The target is the ribosome-associated translation inhibitor RaiA from Actinophytocola sp., or possibly one domain of it.

Target sequence: MRTRPTITLPVPRIVVRGEFGVDVAELVTRKLAPVARHAHVPLLDMHVRLTRHENLAGGRPVIVEVTLDVNGRQVRAEADAHGARDALDRVVDRLVRQLDSPPDPRRRRAGGRR

Starting nanobody, numbered sequentially along the chain: QVQLQESGGGLVQAGGSLRLSCAASGRTISDLVVGWYRQAPGKERELVATINTSGYAHYADSVRGRFTIARDNAKNTVYLQMNSLNPEDTAVYYCNAYPQIVRDDGDDDYWGQGTQVTVSS

The two are predicted to dock like this:
Amino acid sequence: MRTRPTITLPVPRIVVRGEFGVDVAELVTRKLAPVARHAHVPLLDMHVRLTRHENLAGGRPVIVEVTLDVNGRQVRAEADAHGARDALDRVVDRLVRQLDSPPDPRRRRAGGRR
Amino acid sequence: QVQLQESGGGLVQAGGSLRLSCAASGRTISDLVVGWYRQAPGKERELVATINTSGYAHYADSVRGRFTIARDNAKNTVYLQMNSLNPEDTAVYYCNAYPQIVRDDGDDDYWGQGTQVTVSS
């Protein structure tokens, strides 16, 4: 182990509900790419859910949820916004915060995937 | 239903190379994420590499720099070039494919039957 491992973003699995007028796979991949810079262990999997609700008065019609498998530990964030780009930006901020913060040892998962 | 057929496995000396192929029938692979997984006896199946529809590839740390995944949509085939093989690479290698985007509940993944790779010391 003579060099730092390069951490890359897994190819996301994406579930979409509602219509988005863009290439969702390209958008998700591009927006989430910076998350890898904050990982110090392998990222094993990534699931993304994008939902657009129609005509929510006073609401934010786009909800994004991301779940990362961070070397066997799940890290999850979600956010809502008026558009997919903004919602993804908010989710990225929340994921980065969790990746940069030391986890509480009592909350650290052990074999949580089943 | 998509059918995936792996080929190119076999016995190879340490330091050698193999090229695995995953040929698809029943559907084009141009809109599928395709991956290679491997399973050694007594171990869980693990990701080796994936390639998305745009050609973005992701590799497990243990193979990065030694393995290369590539797609050839004209031949409806994905390849795994494996260089600098060592005995720890010995496993059954499986091809996997799935749509990167699904609506509502997701479809199941498609899997091949596997091809044995054995690296002798």

Every structure and every effect on binding described here is a computed prediction, not a measurement.

What does D104E do in the nanobody's CDR3, where Asp104 only grazes the target's Val15, Val16 and Arg17? It is expected to help, and this design becomes the incumbent, the best so far and the base for the next mutation. Glu104 packs against Arg17 and forms a salt bridge with it, probably thanks to its extra methylene. The gain comes even though the binder's Gln100 loses a hydrogen bond to the target's Pro12 backbone, and its Val102 no longer packs against the target's Val15.

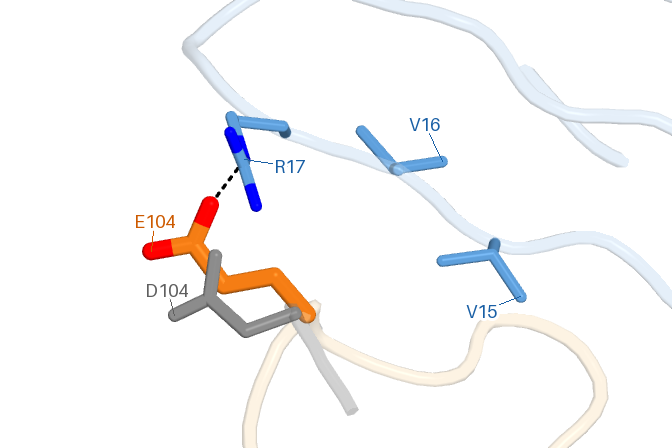
D104E beside Val15, Val16 and Arg17, with the old side chain in gray, the new one in orange and target residues in blue. In every panel, a dashed line is a polar contact in that particular model; some don't hold up in repeat predictions, and the text doesn't count them.

How does N96V+I101S+E104R fare? In CDR3, Asn96 brushes the target's Arg13, Ile101 rests on its Ile14, Val16, Val24 and Ala25, and Glu104 pairs with its Arg17. The step is predicted to be severely damaging, leaving no reliable binding pose. Serine offers little to a hydrophobic patch and arginine could repel Arg17, but neither can be singled out.

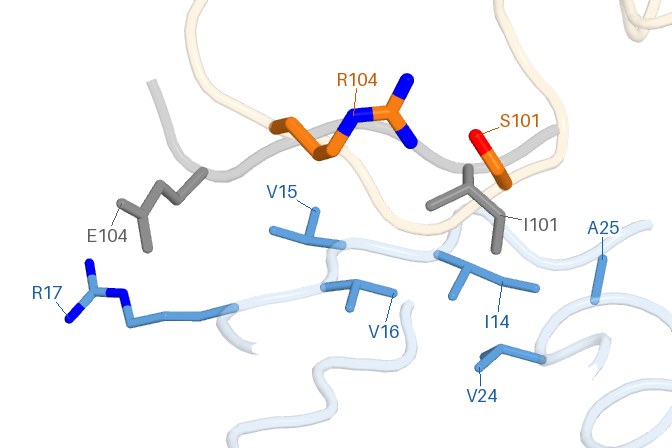
I101S and E104R laid onto the earlier pose, near the target's Ile14, Val16, Arg17, Val24 and Ala25.

What about Y56F+Y98A+D109G? Tyr56 in CDR2 hydrogen-bonds to the target's Leu9 backbone and packs on its Val11, while in CDR3 Tyr98 lies against the target's Arg13 and Asp109 forms a salt bridge with it. This is expected to hurt badly, and no dependable pose emerges. Removing a hydroxyl, a ring and a charge together plausibly weakens two parts of the interface at once.

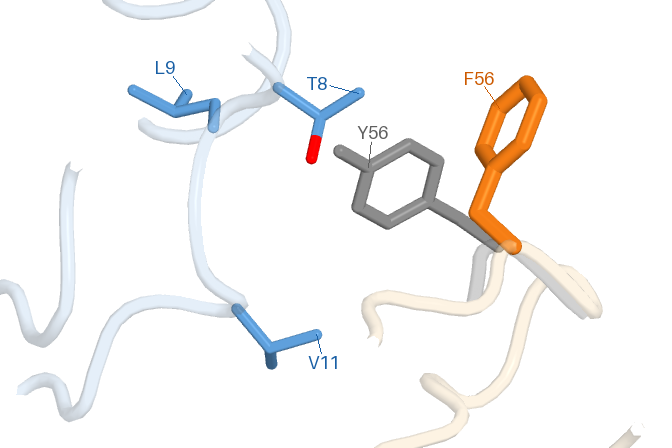
Y56F laid onto the earlier pose, beside the target's Thr8, Leu9 and Val11.

Asp108 in CDR3 makes no lasting contact with the target, so what follows from D108Y? The mutation is predicted to be damaging, and the pose becomes uncertain. Contacts do not explain this, though the aspartate may influence the loop's shape.

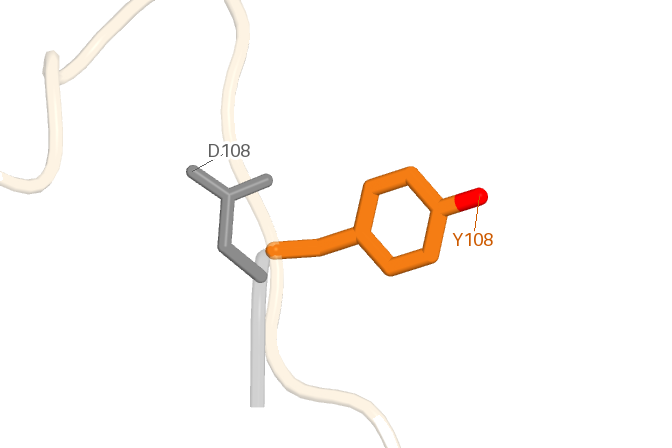
D108Y, with no target residue close enough to be drawn.

Where does V33I+H58W+E104Q lead? Val33 in CDR1 touches the target's Val11, His58 in CDR2 covers its Thr8, Leu9 and Pro10 and hydrogen-bonds to Thr8, and Glu104 pairs with its Arg17. The combination is expected to hurt greatly. With no trustworthy pose, crowding by the larger side chains and loss of the salt bridge both remain possible causes.

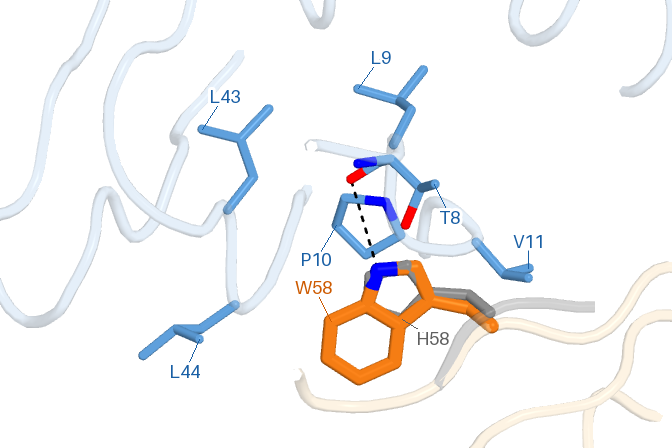
H58W among the target's Thr8, Leu9, Pro10, Val11, Leu43 and Leu44.

And H58F+I101V+R103Y? His58 sits on the target's Thr8 to Pro10, Ile101 on its Ile14, Val16, Val24 and Ala25, and Arg103 in CDR3 is by now only skimming its Val16. This step is predicted to be advantageous, and all three mutations enter the incumbent.

Phe58 keeps the packing without the hydrogen bond, Val101 keeps every partner but Val24, and Tyr103 settles against Val16. The binder's Gln100 also packs on the target's Val11 and regains its bond to the Pro12 backbone. A better fit to these largely nonpolar surfaces seems likely, although this step alone cannot divide the credit.

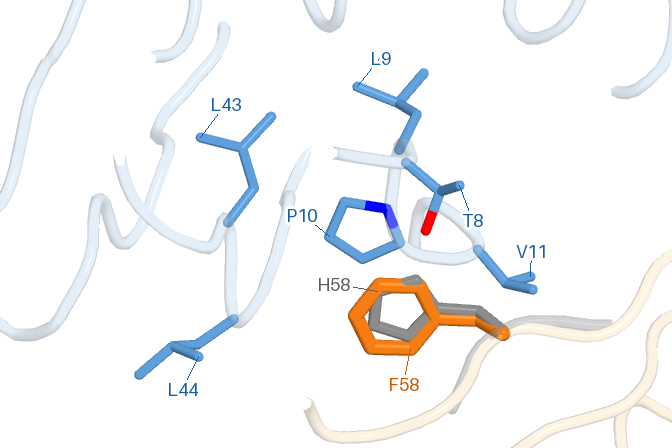
H58F beside the target's Thr8, Leu9, Pro10, Val11, Leu43 and Leu44.

What happens when V101I restores the original residue, where Val101 contacts the target's Ile14, Val16 and Ala25? The reversal is expected to hurt considerably. Ile101 reaches the target's Val24 again, but the binder's Gln100 loses its packing on the target's Val11. In this background the smaller valine is favored, perhaps because it lets the loop seat better, so touching more residues need not mean a better fit.

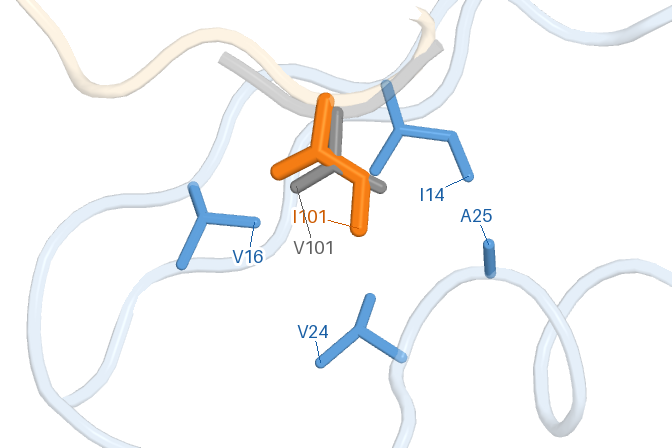
V101I against the target's Ile14, Val16, Val24 and Ala25.

How does CDR3 respond to Y98N+V101T+V102I? Tyr98 leans on the target's Arg13, Val101 occupies the hydrophobic patch, and Val102 makes backbone-to-backbone hydrogen bonds with the target's Ile14 and Val16. The prediction is that this is damaging. Ile102 preserves those bonds, but Asn98 hardly reaches Arg13 and Thr101 retains only Val16. Thinner packing at these two positions is the likely cost.

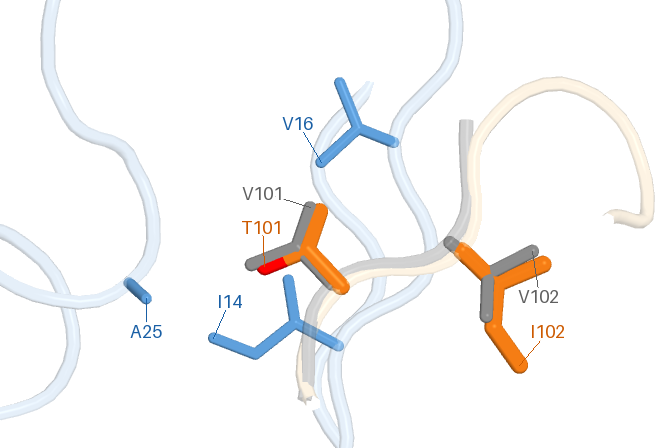
V102I and V101T near the target's Ile14, Val16 and Ala25.

Phe58 lies across the target's Thr8, Leu9 and Pro10, so what comes of F58N? It is predicted to be highly damaging, with no convincing pose. A short polar amide probably cannot cover this stretch as a ring does.

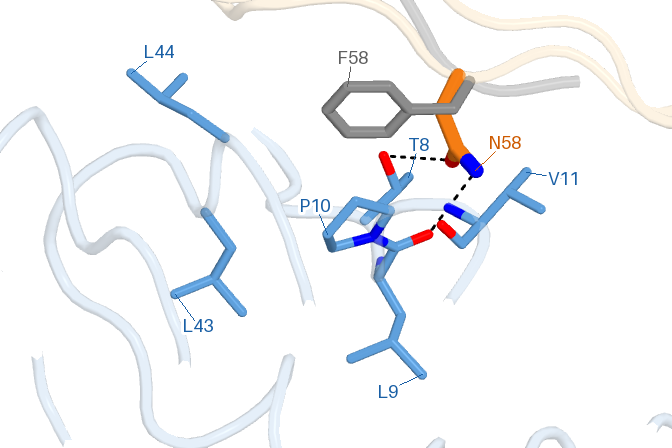
F58N near the target's Thr8, Leu9, Pro10, Val11, Leu43 and Leu44.

How does F58T compare, again replacing the ring on the target's Thr8 to Pro10? It too is expected to hurt sharply, and the pose is unresolved. Threonine brings a methyl group, but presumably lacks the reach and the flat face.

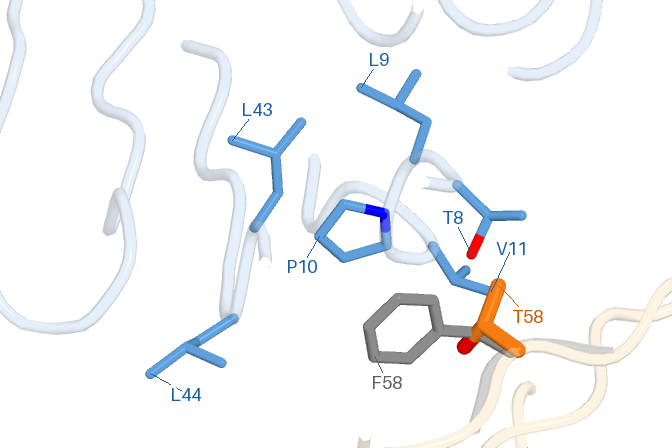
F58T laid onto the earlier pose, by the target's Thr8 to Val11, Leu43 and Leu44.

What does V33W make of Val33's contact with the target's Val11? The mutation is expected to hurt. The pose shifts and Trp33 lands on the target's Arg13. The binder's Asn52 and Tyr56 leave Val11, and Tyr56 loses its bond to the target's Leu9 backbone. New contacts, from Tyr56 to the target's Leu44 and from Glu104 to its Arg49, do not compensate. Tryptophan appears too bulky for the original arrangement.

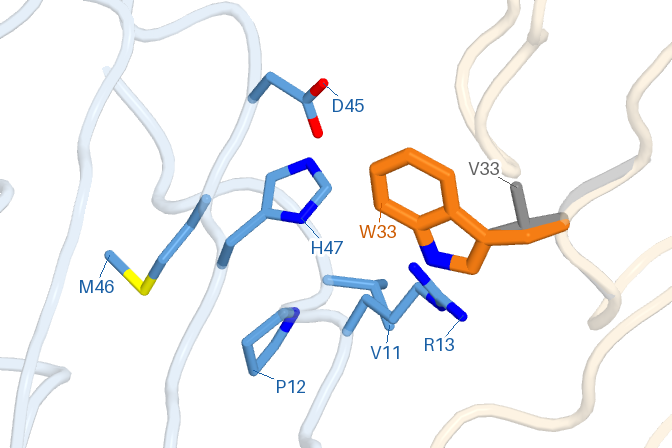
V33W with the old binder laid onto the new pose, near the target's Val11 to Arg13 and Asp45 to His47.

Thr50 in CDR2 scarcely touches the target's Val11, so what is the effect of T50L? It is predicted to be very damaging. Leu50 does pack on Val11, but the binder's Gln100 no longer does. Leucine may crowd a spot that several side chains already share.

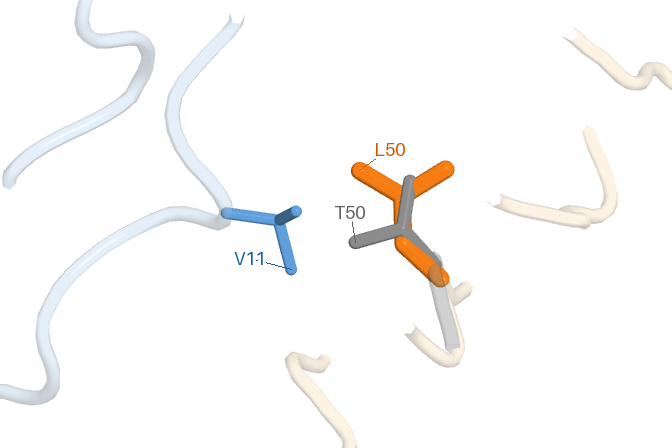
T50L next to the target's Val11.

And T50V, at that same light contact with the target's Val11? This mutation is predicted to be tolerated, with no clear gain, so the incumbent keeps Thr50. Val50 packs on Val11 without displacing Gln100. Valine is close to threonine in shape, which suggests that size matters more here than added hydrophobicity.

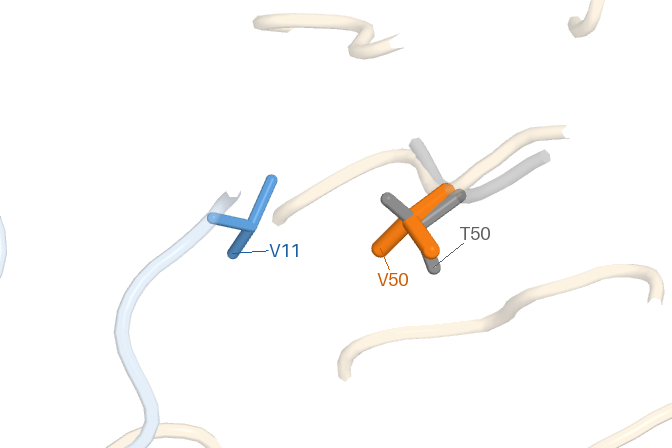
T50V next to the target's Val11.

What does Y56T mean for a position that bonds to the target's Leu9 backbone and packs on its Val11? It is expected to hurt severely, and no pose can be trusted. Threonine keeps a hydroxyl, but probably cannot deliver it to Leu9 or replace the ring's packing.

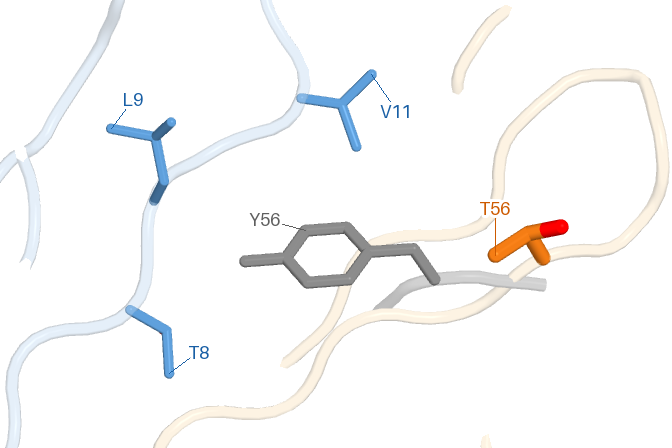
Y56T beside the target's Thr8, Leu9 and Val11.

How does Q100L play out in CDR3? Gln100 packs on the target's Val11 and Ile14, hydrogen-bonds to its Pro12 backbone and pairs backbone to backbone with Ile14. The change is predicted to be damaging. Leu100 gives up these contacts and touches the target's Ala25 instead. Without an amide to bond to the exposed backbone, it probably anchors the loop less well.

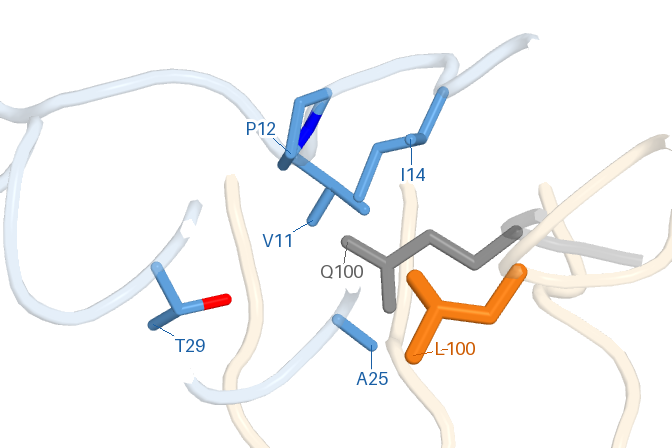
Q100L among the target's Val11, Pro12, Ile14, Ala25 and Thr29.

What should we expect of T50D+Y98I+D105E? Thr50 brushes the target's Val11, Tyr98 rests on its Arg13, and Asp105 in CDR3 forms a salt bridge with its Arg17. The trio is expected to hurt a great deal, leaving no credible pose. A charge beside nonpolar Val11 and the loss of the ring on Arg13 are both plausible causes.

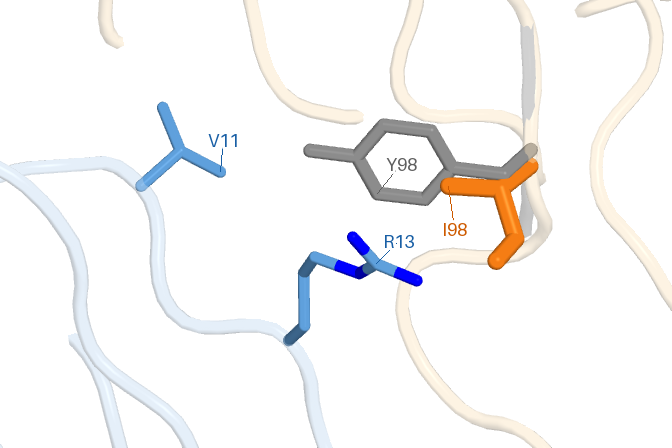
Y98I near the target's Val11 and Arg13.

What about F58M, where the ring covers the target's Thr8, Leu9 and Pro10? It is predicted to be strongly damaging, again without a reliable pose. Methionine is nonpolar and fairly large, so the position seems to need a flat, rigid shape more than hydrophobicity alone.

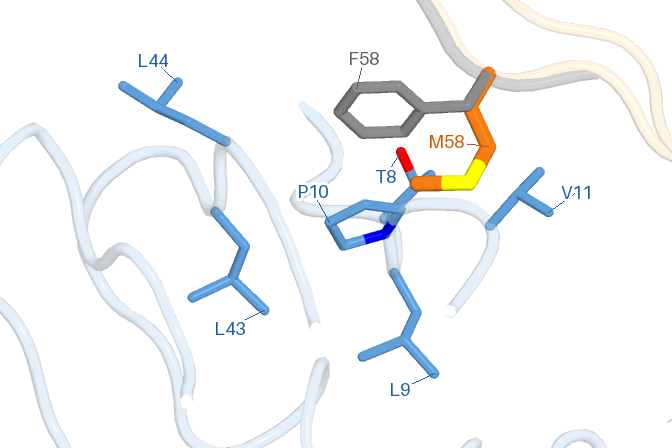
F58M laid onto the earlier pose, by the target's Thr8 to Val11, Leu43 and Leu44.

How does F58T+Q100D+D109K turn out? Phe58 covers the target's Thr8 to Pro10, Gln100 engages its Val11, Pro12 and Ile14, and Asp109 pairs with its Arg13. The step is expected to hurt heavily. Thr58 only grazes the target, Asp100 keeps just the backbone bond to Ile14, and Lys109 packs against Arg13, setting two positive charges together. The binder's Tyr98 gains a bond to the target's Val11 backbone, but its Tyr56 loses both Leu9 and Val11. F58T was already very costly alone, so the share of the other two is unclear.

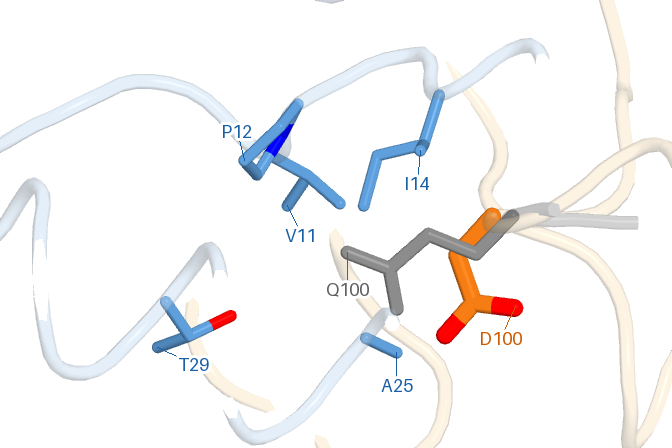
Q100D among the target's Val11, Pro12, Ile14, Ala25 and Thr29.

Tyr103 packs on the target's Val16, so what does Y103K do? It is predicted to be advantageous, and it joins the incumbent. Lys103 also packs on Val16, presumably through its hydrocarbon stem, so the contacts do not explain the gain. Its charge might suit the target's nearby Glu19, but no salt bridge is seen.

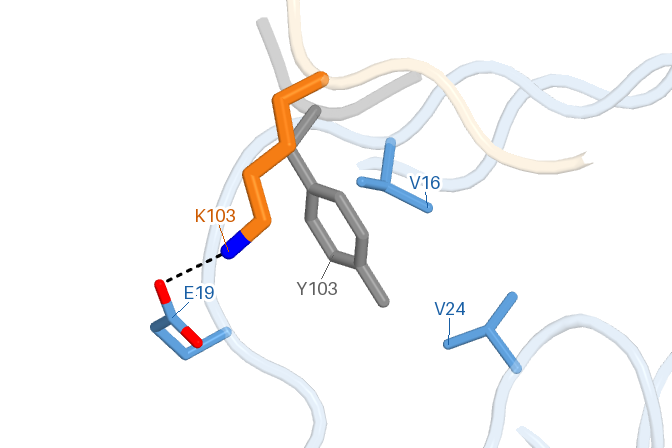
Y103K near the target's Val16, Glu19 and Val24.

This incumbent is the best design overall. It differs from the start by H58F+I101V+R103K+D104E and is predicted to bind far better, though confidence in its modelled interface is only moderate.

Final sequence: QVQLQESGGGLVQAGGSLRLSCAASGRTISDLVVGWYRQAPGKERELVATINTSGYAFYADSVRGRFTIARDNAKNTVYLQMNSLNPEDTAVYYCNAYPQVVKEDGDDDYWGQGTQVTVSS

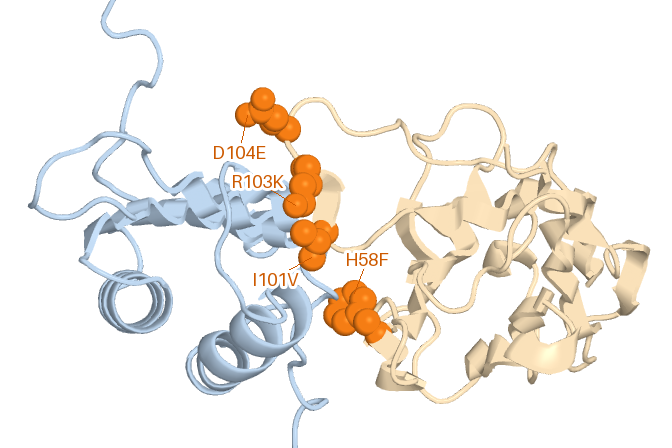
The final complex, with the target in pale blue, the binder in pale orange and the side chains that differ from the start as orange spheres.

What, then, does this target want? The predictions favor a binder that follows its chain from Thr8 to Val16. Along the loop portion, they favor a flat ring of moderate size at binder position 58 and a tyrosine at 56 to reach the Leu9 backbone. Around the target's Val11, they favor compact side chains at 33 and 50, with the amide of Gln100 bonding to the Pro12 backbone.

Along the strand, the favored CDR3 pairs the backbone of residue 102 with the target's Ile14 and Val16, and places valine at 101 and lysine at 103. Tyr98 and Asp109 meet the target's Arg13 with a ring and a negative charge, although neither was changed alone. Glutamate is preferred to aspartate at 104, even though its salt bridge is not a steady feature of the final model.

The predictions argue against losing the ring at 56 or 58, adding bulk at 33, 50 or 101, and trading the amide at 100 for a nonpolar group. More tentatively, they disfavor positive charges facing the target's Arg13 or Arg17. They also favor keeping Asp108, even though it makes no lasting contact with the target.